Substitutions in an antibody Fv against a DUF4268 protein

The surface covered by this antibody Fv lay on a DUF4268 domain-containing protein from Verrucomicrobiota, of which the sequence here may be one domain. It combined loops with parts of two helices and was rich in charged side chains. Every structure and effect described here was computed, and none rests on a binding measurement.

Target sequence: MKKVFPLVSERHKPARLVEQIKGEVKKYLKRERNKSLPDDHDYWGFNCRLGQESGSAKVCHEKEIGKSLDHALAEGWKAIYLEILVEPRKRRSK

Starting Fv: VH: EVQLQQSGPVLVKPGASVKISCKASGYTFTNYFMHWVRQSNGKSLEWIGRIDPLNGETSYKHNFKDKASLTVDKSSSTAYMELHSLTSEDSAVYYCARNAVSYWGQGTTLTVSS VL: QAVVTQESALTTSPGETVTLTCRSSTGAVDDYLAANWVQEKPDHLFTGLIAGTSIRLPGVPARFSGSLIGDKAALTITGAQTEDEAIYFCALQLGISVVFGGGTKLTVL

This is the structural model for those sequences.
Amino acid sequence: MKKVFPLVSERHKPARLVEQIKGEVKKYLKRERNKSLPDDHDYWGFNCRLGQESGSAKVCHEKEIGKSLDHALAEGWKAIYLEILVEPRKRRSK
Amino acid sequence: EVQLQQSGPVLVKPGASVKISCKASGYTFTNYFMHWVRQSNGKSLEWIGRIDPLNGETSYKHNFKDKASLTVDKSSSTAYMELHSLTSEDSAVYYCARNAVSYWGQGTTLTVSS
Amino acid sequence: QAVVTQESALTTSPGETVTLTCRSSTGAVDDYLAANWVQEKPDHLFTGLIAGTSIRLPGVPARFSGSLIGDKAALTITGAQTEDEAIYFCALQLGISVVFGGGTKLTVL
Repeated sequence: MKKVFPLVSERHKPARLVEQIKGEVKKYLKRERNKSLPDDHDYWGFNCRLGQESGSAKVCHEKEIGKSLDHALAEGWKAIYLEILVEPRKRRSK
Repeated sequence: EVQLQQSGPVLVKPGASVKISCKASGYTFTNYFMHWVRQSNGKSLEWIGRIDPLNGETSYKHNFKDKASLTVDKSSSTAYMELHSLTSEDSAVYYCARNAVSYWGQGTTLTVSS
Repeated sequence: QAVVTQESALTTSPGETVTLTCRSSTGAVDDYLAANWVQEKPDHLFTGLIAGTSIRLPGVPARFSGSLIGDKAALTITGAQTEDEAIYFCALQLGISVVFGGGTKLTVL
């Protein structure tokens, strides 16, 4: 997923837009986690970046996306760029 | 450091137009809406409108649609508000504000006197 | 159409806790209606305090907090200081438009 989400709308209050984005992210992560894994891999991991636009986006953990959206709203961002790239991963050997 | 530096005080006659500037620094100008607000009678605040500096799109409070015109110059990170057909009722302090909350200009006093 | 209502004036003392409220005529202030708080000090000095109802802006002292109390937004100052004497405006974002309250004059004696 590489998508820009507006945080201001004529039809929706800003906090409602944030909840809609959280829902879209949750659905995306669930769908990608349910895909068949390549052999030699244990789970689907995610490489996430978040910012006001793609060029300034910074690495974040997928568990922190919701908090980052709330912060973006409070900071008055016009929009948020969210990048979520899926990769197969292995658990640490133990 | 975020700063919004407004143009100086203005004294004009009724019927005139005036253009107030707001120079932004310390952040990416096109990433935030610029709002304009006025303070009349030393207390009440009225939202005038906003502009998206990226594309120039504007939205106005209904009663300001024919009073105010918002523009930007991206190359200088400067927002402008032109006020038209001024009357003594337009005498106020005018502010630019990033997203109407977080950072405010120092204000521009407009006096409309006959 | 929307009217945002605040107390016109409040008086407190240094070290006391004081709560300012913000109410909308068009409905409850809730998790979807972001309330913002701005402080005005002498010489037209405006400083943002709270955005998104509860998020303290950078550099704002920890004694300032925002919340919802019932159907209203609230700004709480825990341990008021003499320099907190100011006018406090509530601003509600109604989609694209913004509506300001009349402001609360806080006196700290």

Residues were numbered sequentially along each chain, without an antibody numbering scheme. At the start, heavy-chain Thr30, Phe33 and Asp52 gathered around target Lys78, while heavy-chain Asn31, Tyr32 and Asn99 covered target Gln52, Gly76 and Trp77. Light-chain Leu33, Ile55 and Ile96 met target Lys13, Ala74 and Glu10, respectively. A script chose the substitutions, and each step was built on and compared with the best design so far.

Step 1 put asparagine in place of heavy-chain Phe33 and phenylalanine in place of heavy-chain Leu54. Predicted binding was reduced. Phe33 had rested against target Val8 and Lys78, while Leu54 had only grazed that lysine. The variant could not be placed reliably on the target, so loss of the ring's packing was only a plausible cause.

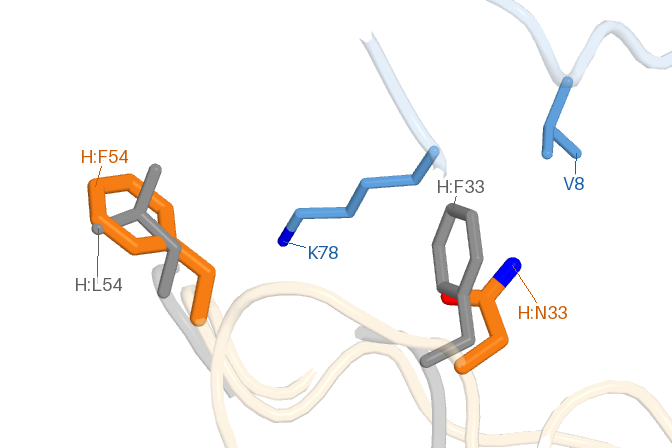
Asparagine in place of heavy-chain Phe33 and phenylalanine in place of heavy-chain Leu54, with old side chains gray, new ones orange, and target Val8 and Lys78 blue. These views use one predicted model apiece and draw its polar contacts as dashes; the text follows the consensus of the predictions, so the two can differ.

In step 2, proline in place of light-chain Leu33 was predicted to be harmful. The leucine had lain against target Lys13, and the variant had no dependable binding position. Proline restricts the backbone and lacks an amide hydrogen, so it may have distorted the first light-chain loop.

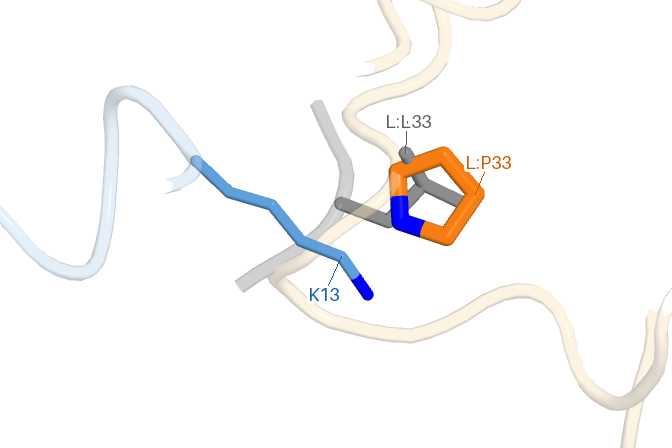
Proline in place of light-chain Leu33, overlaid on the earlier pose beside target Lys13.

With glycine in place of heavy-chain Phe33 in step 3, computed binding went down. No convincing complex emerged. Made alone, this substitution suggested more directly that the ring's contact with target Val8 and Lys78 mattered. Both offer hydrocarbon surface, in lysine's case along the stem below its charge.

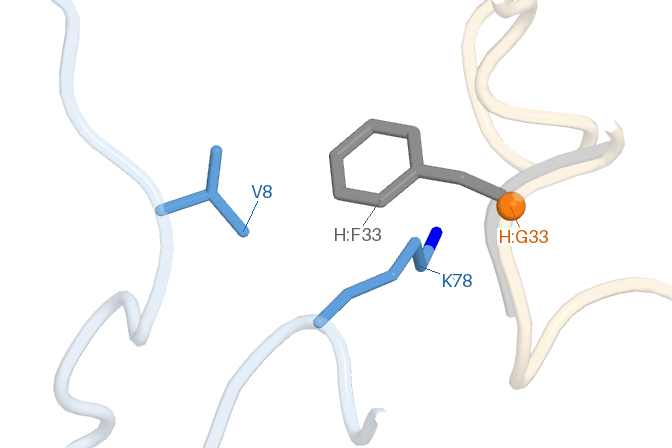
Glycine in place of heavy-chain Phe33, overlaid on the earlier pose with target Val8 and Lys78.

Step 4 combined leucine in place of heavy-chain Arg98 with aspartate in place of light-chain Leu57, and the variant was predicted to bind worse. The old residues had only brushed target Glu75 and Ala74, respectively, and the new complex was uncertain. Both changes made the binder more negative near a target glutamate, which may have been unfavorable.

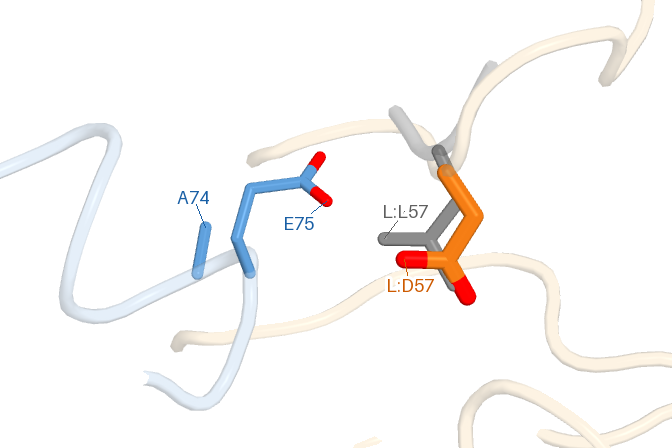
Aspartate in place of light-chain Leu57, overlaid on the earlier pose with target Ala74 and Glu75.

Step 5 put asparagine in place of light-chain Asp30 and tyrosine in place of light-chain Ile96. Predicted binding was improved, and both were carried forward. Asp30 had grazed target Lys13, and the asparagine made no steady contact. Ile96 had met only target Glu10, whereas the broader tyrosine spread across Val8, Ser9 and Glu10. That coverage may have helped, although the two substitutions were not tested separately.

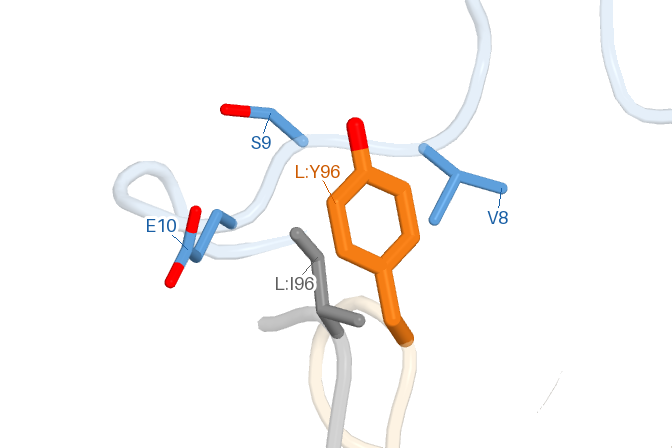
Tyrosine in place of light-chain Ile96, with target Val8, Ser9 and Glu10.

Tyrosine in place of heavy-chain Arg98, in step 6, was predicted to be severely damaging. The arginine's faint contact with target Glu75 did not explain so large an effect, and the variant gave no trustworthy complex. The charge, or support for the base of the third heavy-chain loop, may have mattered.

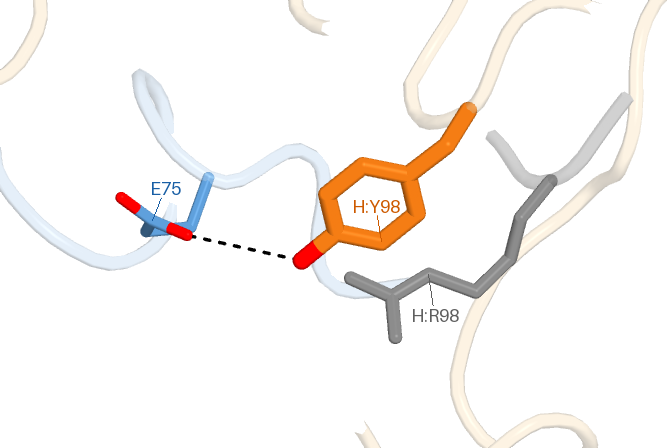
Tyrosine in place of heavy-chain Arg98, with target Glu75.

Step 7 introduced tryptophan in place of light-chain Tyr32 and tyrosine in place of light-chain Gly52. Computed binding went down. Neither old residue had held a steady contact. The tryptophan skimmed target Lys13, the new tyrosine lay on target Pro14, and heavy-chain Asn31 gained a hydrogen bond to target Gln52. These added contacts left the decline unexplained.

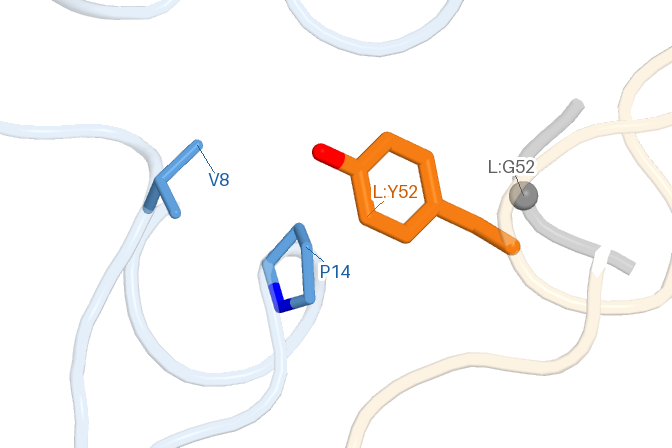
Tyrosine in place of light-chain Gly52, with target Val8 and Pro14 and the old binder overlaid on the new pose.

In step 8, histidine in place of heavy-chain Asn99 was predicted to be helpful, and it joined the best design so far. The asparagine had hydrogen-bonded to the backbone of target Gly76. The histidine instead packed against both target Val8 and Gly76, while light-chain Tyr96 lost its contact with target Ser9. The flat ring probably helped by bridging two target loops far apart in sequence.

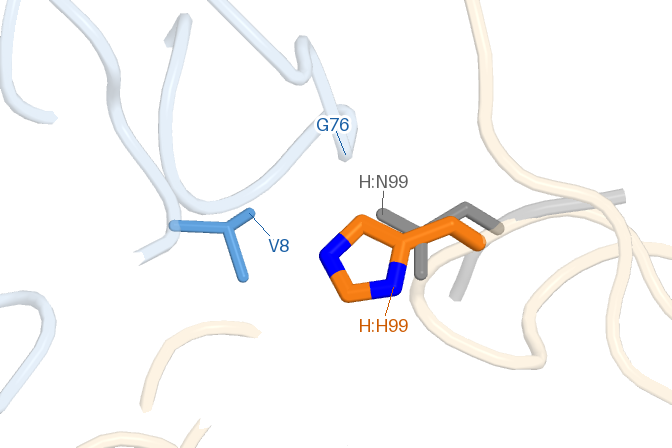
Histidine in place of heavy-chain Asn99, with target Val8 and Gly76.

Step 9 tried isoleucine in place of heavy-chain Tyr32, and predicted binding was reduced. Isoleucine still met target Gly76 and Trp77 but lost the tyrosine's packing and hydrogen bond with target Gln52. Light-chain Tyr96 also left target Val8. New hydrogen bonds, from heavy-chain Thr28 to target Gln52 and from heavy-chain Asn31 to the target backbone at Lys78 and Ala79, apparently did not compensate.

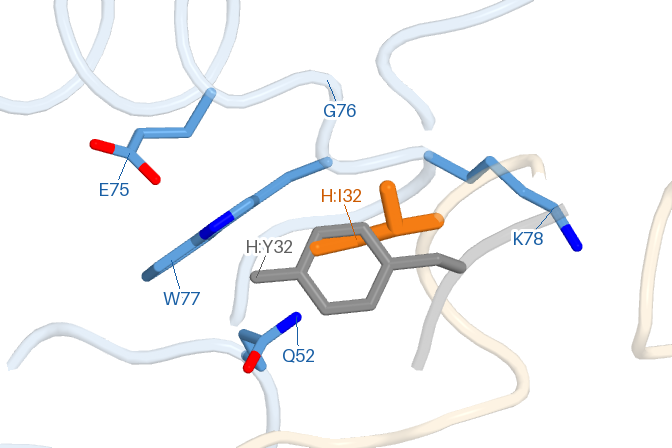
Isoleucine in place of heavy-chain Tyr32, with target Gln52, Glu75, Gly76, Trp77 and Lys78.

Step 10 paired leucine in place of heavy-chain Asp52 with arginine in place of light-chain Tyr96. Computed binding went down sharply, and the Fv could not be positioned with confidence. Leucine could not reproduce the aspartate's salt bridge to target Lys78, and arginine removed the ring that had covered target Val8 and Glu10. Either loss could have contributed.

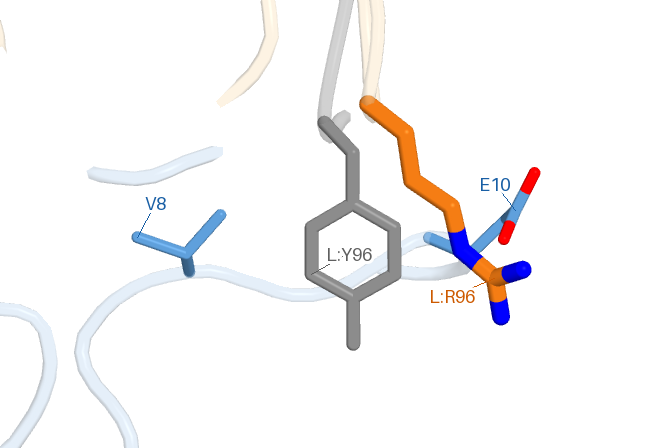
Arginine in place of light-chain Tyr96, overlaid on the earlier pose with target Val8 and Glu10.

Serine in place of light-chain Tyr96, in step 11, left predicted binding essentially unchanged, and the tyrosine stayed. Serine exchanged packing against target Val8 and Glu10 for a hydrogen bond to Glu10. Heavy-chain Arg98 gained a hydrogen bond to the backbone of target Glu75, while light-chain Leu33 came off target Lys13. The polar gains seemed to balance the lost packing.

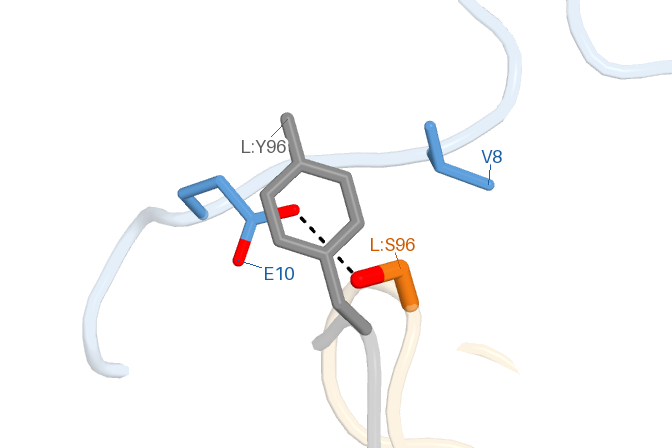
Serine in place of light-chain Tyr96, with target Val8 and Glu10.

In step 12, aspartate in place of heavy-chain Leu54 together with glutamine in place of heavy-chain His99 was predicted to be harmful. The aspartate, like the leucine, hardly reached target Lys78 and formed no salt bridge. Glutamine kept target Gly76 but lost Val8, consistent with a bridging role for histidine. Light-chain Leu33 also lost contact with target Lys13.

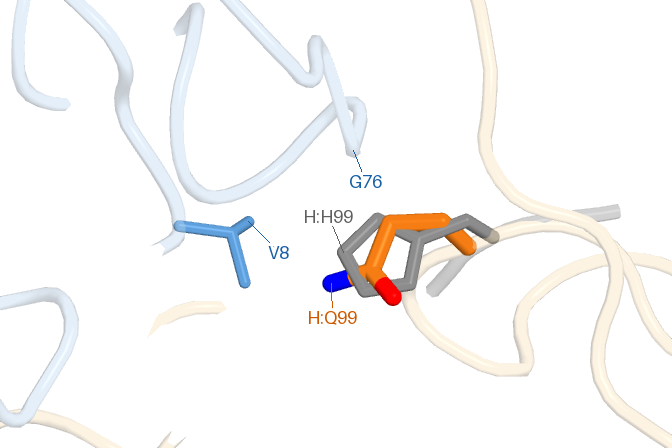
Glutamine in place of heavy-chain His99, with target Val8 and Gly76.

Step 13 put leucine in place of heavy-chain His99 and phenylalanine in place of light-chain Tyr32. This variant was predicted to bind far worse. Leucine lost target Val8 and only skimmed Glu75 and Gly76. Phenylalanine settled against target Lys13 and Ala15, where the tyrosine had just brushed Pro14. Losing the histidine's packing was a likely cause, though the phenylalanine could not be cleared.

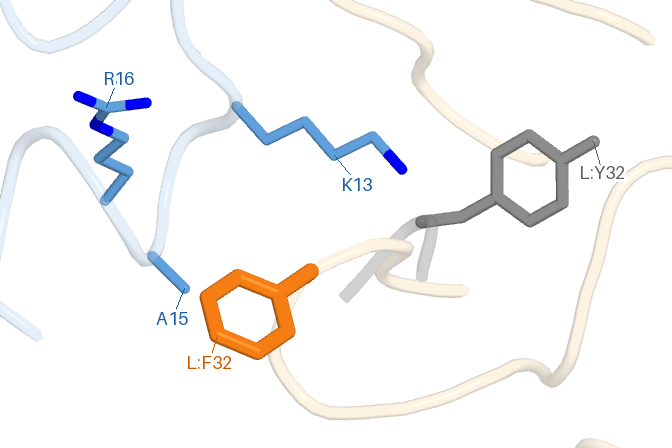
Phenylalanine in place of light-chain Tyr32, with target Lys13, Ala15 and Arg16 and the old binder overlaid on the new pose.

With phenylalanine in place of light-chain Leu33 and alanine in place of light-chain Gly95 in step 14, predicted binding was greatly reduced. Phenylalanine extended the leucine's contact with target Lys13 to His12 and Pro14. Alanine kept the glycine's faint contacts with target Val8 and Ser9, but not Glu10. Heavy-chain His99 lost target Val8, suggesting that the added bulk shifted the Fv.

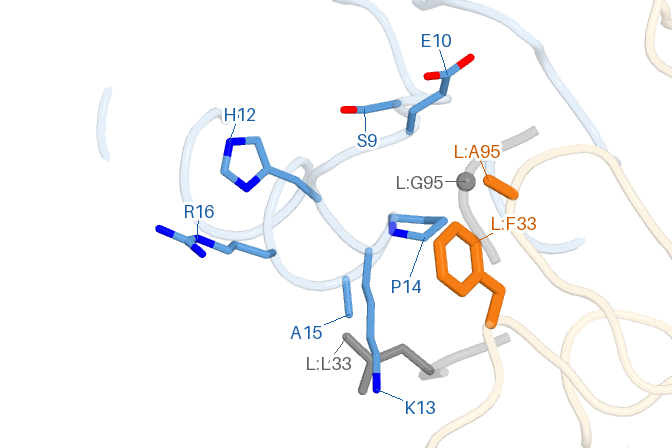
Phenylalanine in place of light-chain Leu33 and alanine in place of light-chain Gly95, with target Ser9, Glu10 and His12 through Arg16.

Step 15 combined isoleucine in place of heavy-chain His99 with isoleucine in place of light-chain Leu57, and was predicted to be highly damaging. The heavy-chain isoleucine met target Gly76 without reaching Val8, and the light-chain one lost a marginal contact with target Ala74. Again the bridge was missing, although each replacement of the histidine had come with a second substitution.

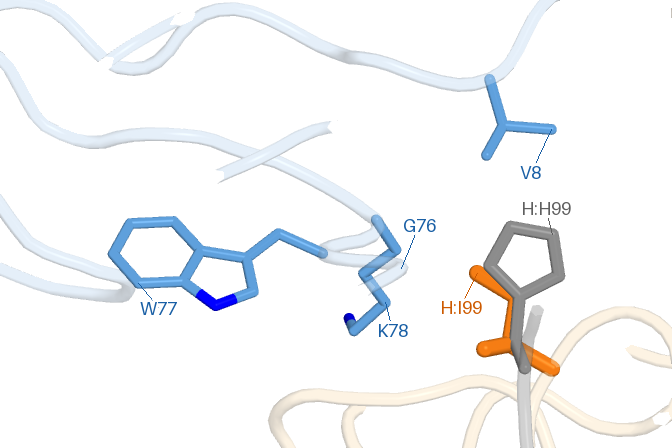
Isoleucine in place of heavy-chain His99, with target Val8, Gly76, Trp77 and Lys78.

Step 16 tried glycine in place of light-chain Tyr32. Computed binding went up, and the glycine was kept. The tyrosine had only grazed target Pro14, whereas glycine formed a backbone-to-backbone hydrogen bond with target Ala15. Light-chain Asp31 gained a salt bridge to target Lys13. Target Glu75 gained packing from heavy-chain Tyr32 and a hydrogen bond to its backbone from heavy-chain Arg98. Removing the ring probably let the loop approach the helix, which fitted the declines in the pairs containing tryptophan or phenylalanine here.

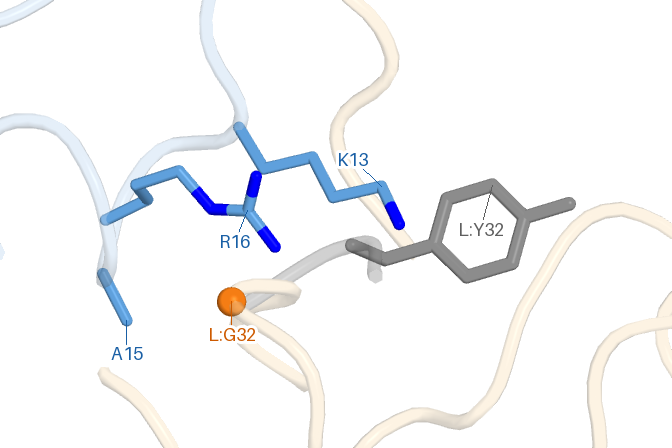
Glycine in place of light-chain Tyr32, with target Lys13, Ala15 and Arg16 and the old binder overlaid on the new pose.

In step 17, arginine in place of light-chain Ile55 was predicted to be very harmful. The isoleucine had sat against target His71 and Ala74, and no reliable complex was found for the variant. A long, charged side chain probably suited this small patch of helix less well than a compact nonpolar one.

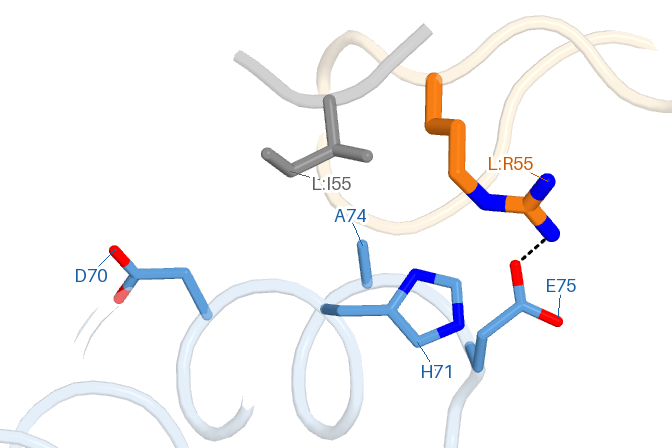
Arginine in place of light-chain Ile55, with target Asp70, His71, Ala74 and Glu75.

The best design overall came from step 16. It carried histidine in place of heavy-chain Asn99 and, in the light chain, asparagine in place of Asp30, glycine in place of Tyr32 and tyrosine in place of Ile96. It was predicted to bind far better than the starting Fv, with moderate confidence in the modelled interface.

Final Fv: VH: EVQLQQSGPVLVKPGASVKISCKASGYTFTNYFMHWVRQSNGKSLEWIGRIDPLNGETSYKHNFKDKASLTVDKSSSTAYMELHSLTSEDSAVYYCARHAVSYWGQGTTLTVSS VL: QAVVTQESALTTSPGETVTLTCRSSTGAVNDGLAANWVQEKPDHLFTGLIAGTSIRLPGVPARFSGSLIGDKAALTITGAQTEDEAIYFCALQLGYSVVFGGGTKLTVL

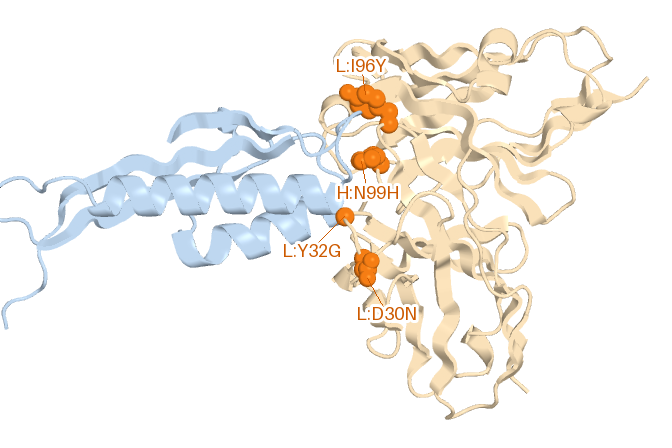
The whole final complex, with the target pale blue, the binder pale orange and side chains that differ from the start as orange spheres.

In the heavy chain, the predictions favored aromatic rings at Tyr32, reaching target Gln52, and at Phe33, against target Val8 and Lys78. They also favored His99 spanning target Val8 and Gly76, and the positive Arg98, which ended in a salt bridge with target Glu75. An acid at heavy-chain position 52, facing target Lys78, appeared worth keeping, though it was changed only in a pair.

In the light chain, the predictions favored glycine at position 32 against the backbone of target Ala15, with neighboring Asp31 pairing with target Lys13 and Arg16. Aliphatic side chains suited light-chain positions 33 and 55, and either tyrosine or serine served at position 96 beside target Glu10. They argued against removing the heavy-chain rings or Arg98, and against proline at light-chain position 33 or arginine at 55. Extra bulk near target Lys13 and Pro14, tested only in paired substitutions, also looked best avoided, since it added contacts while predicted binding fell.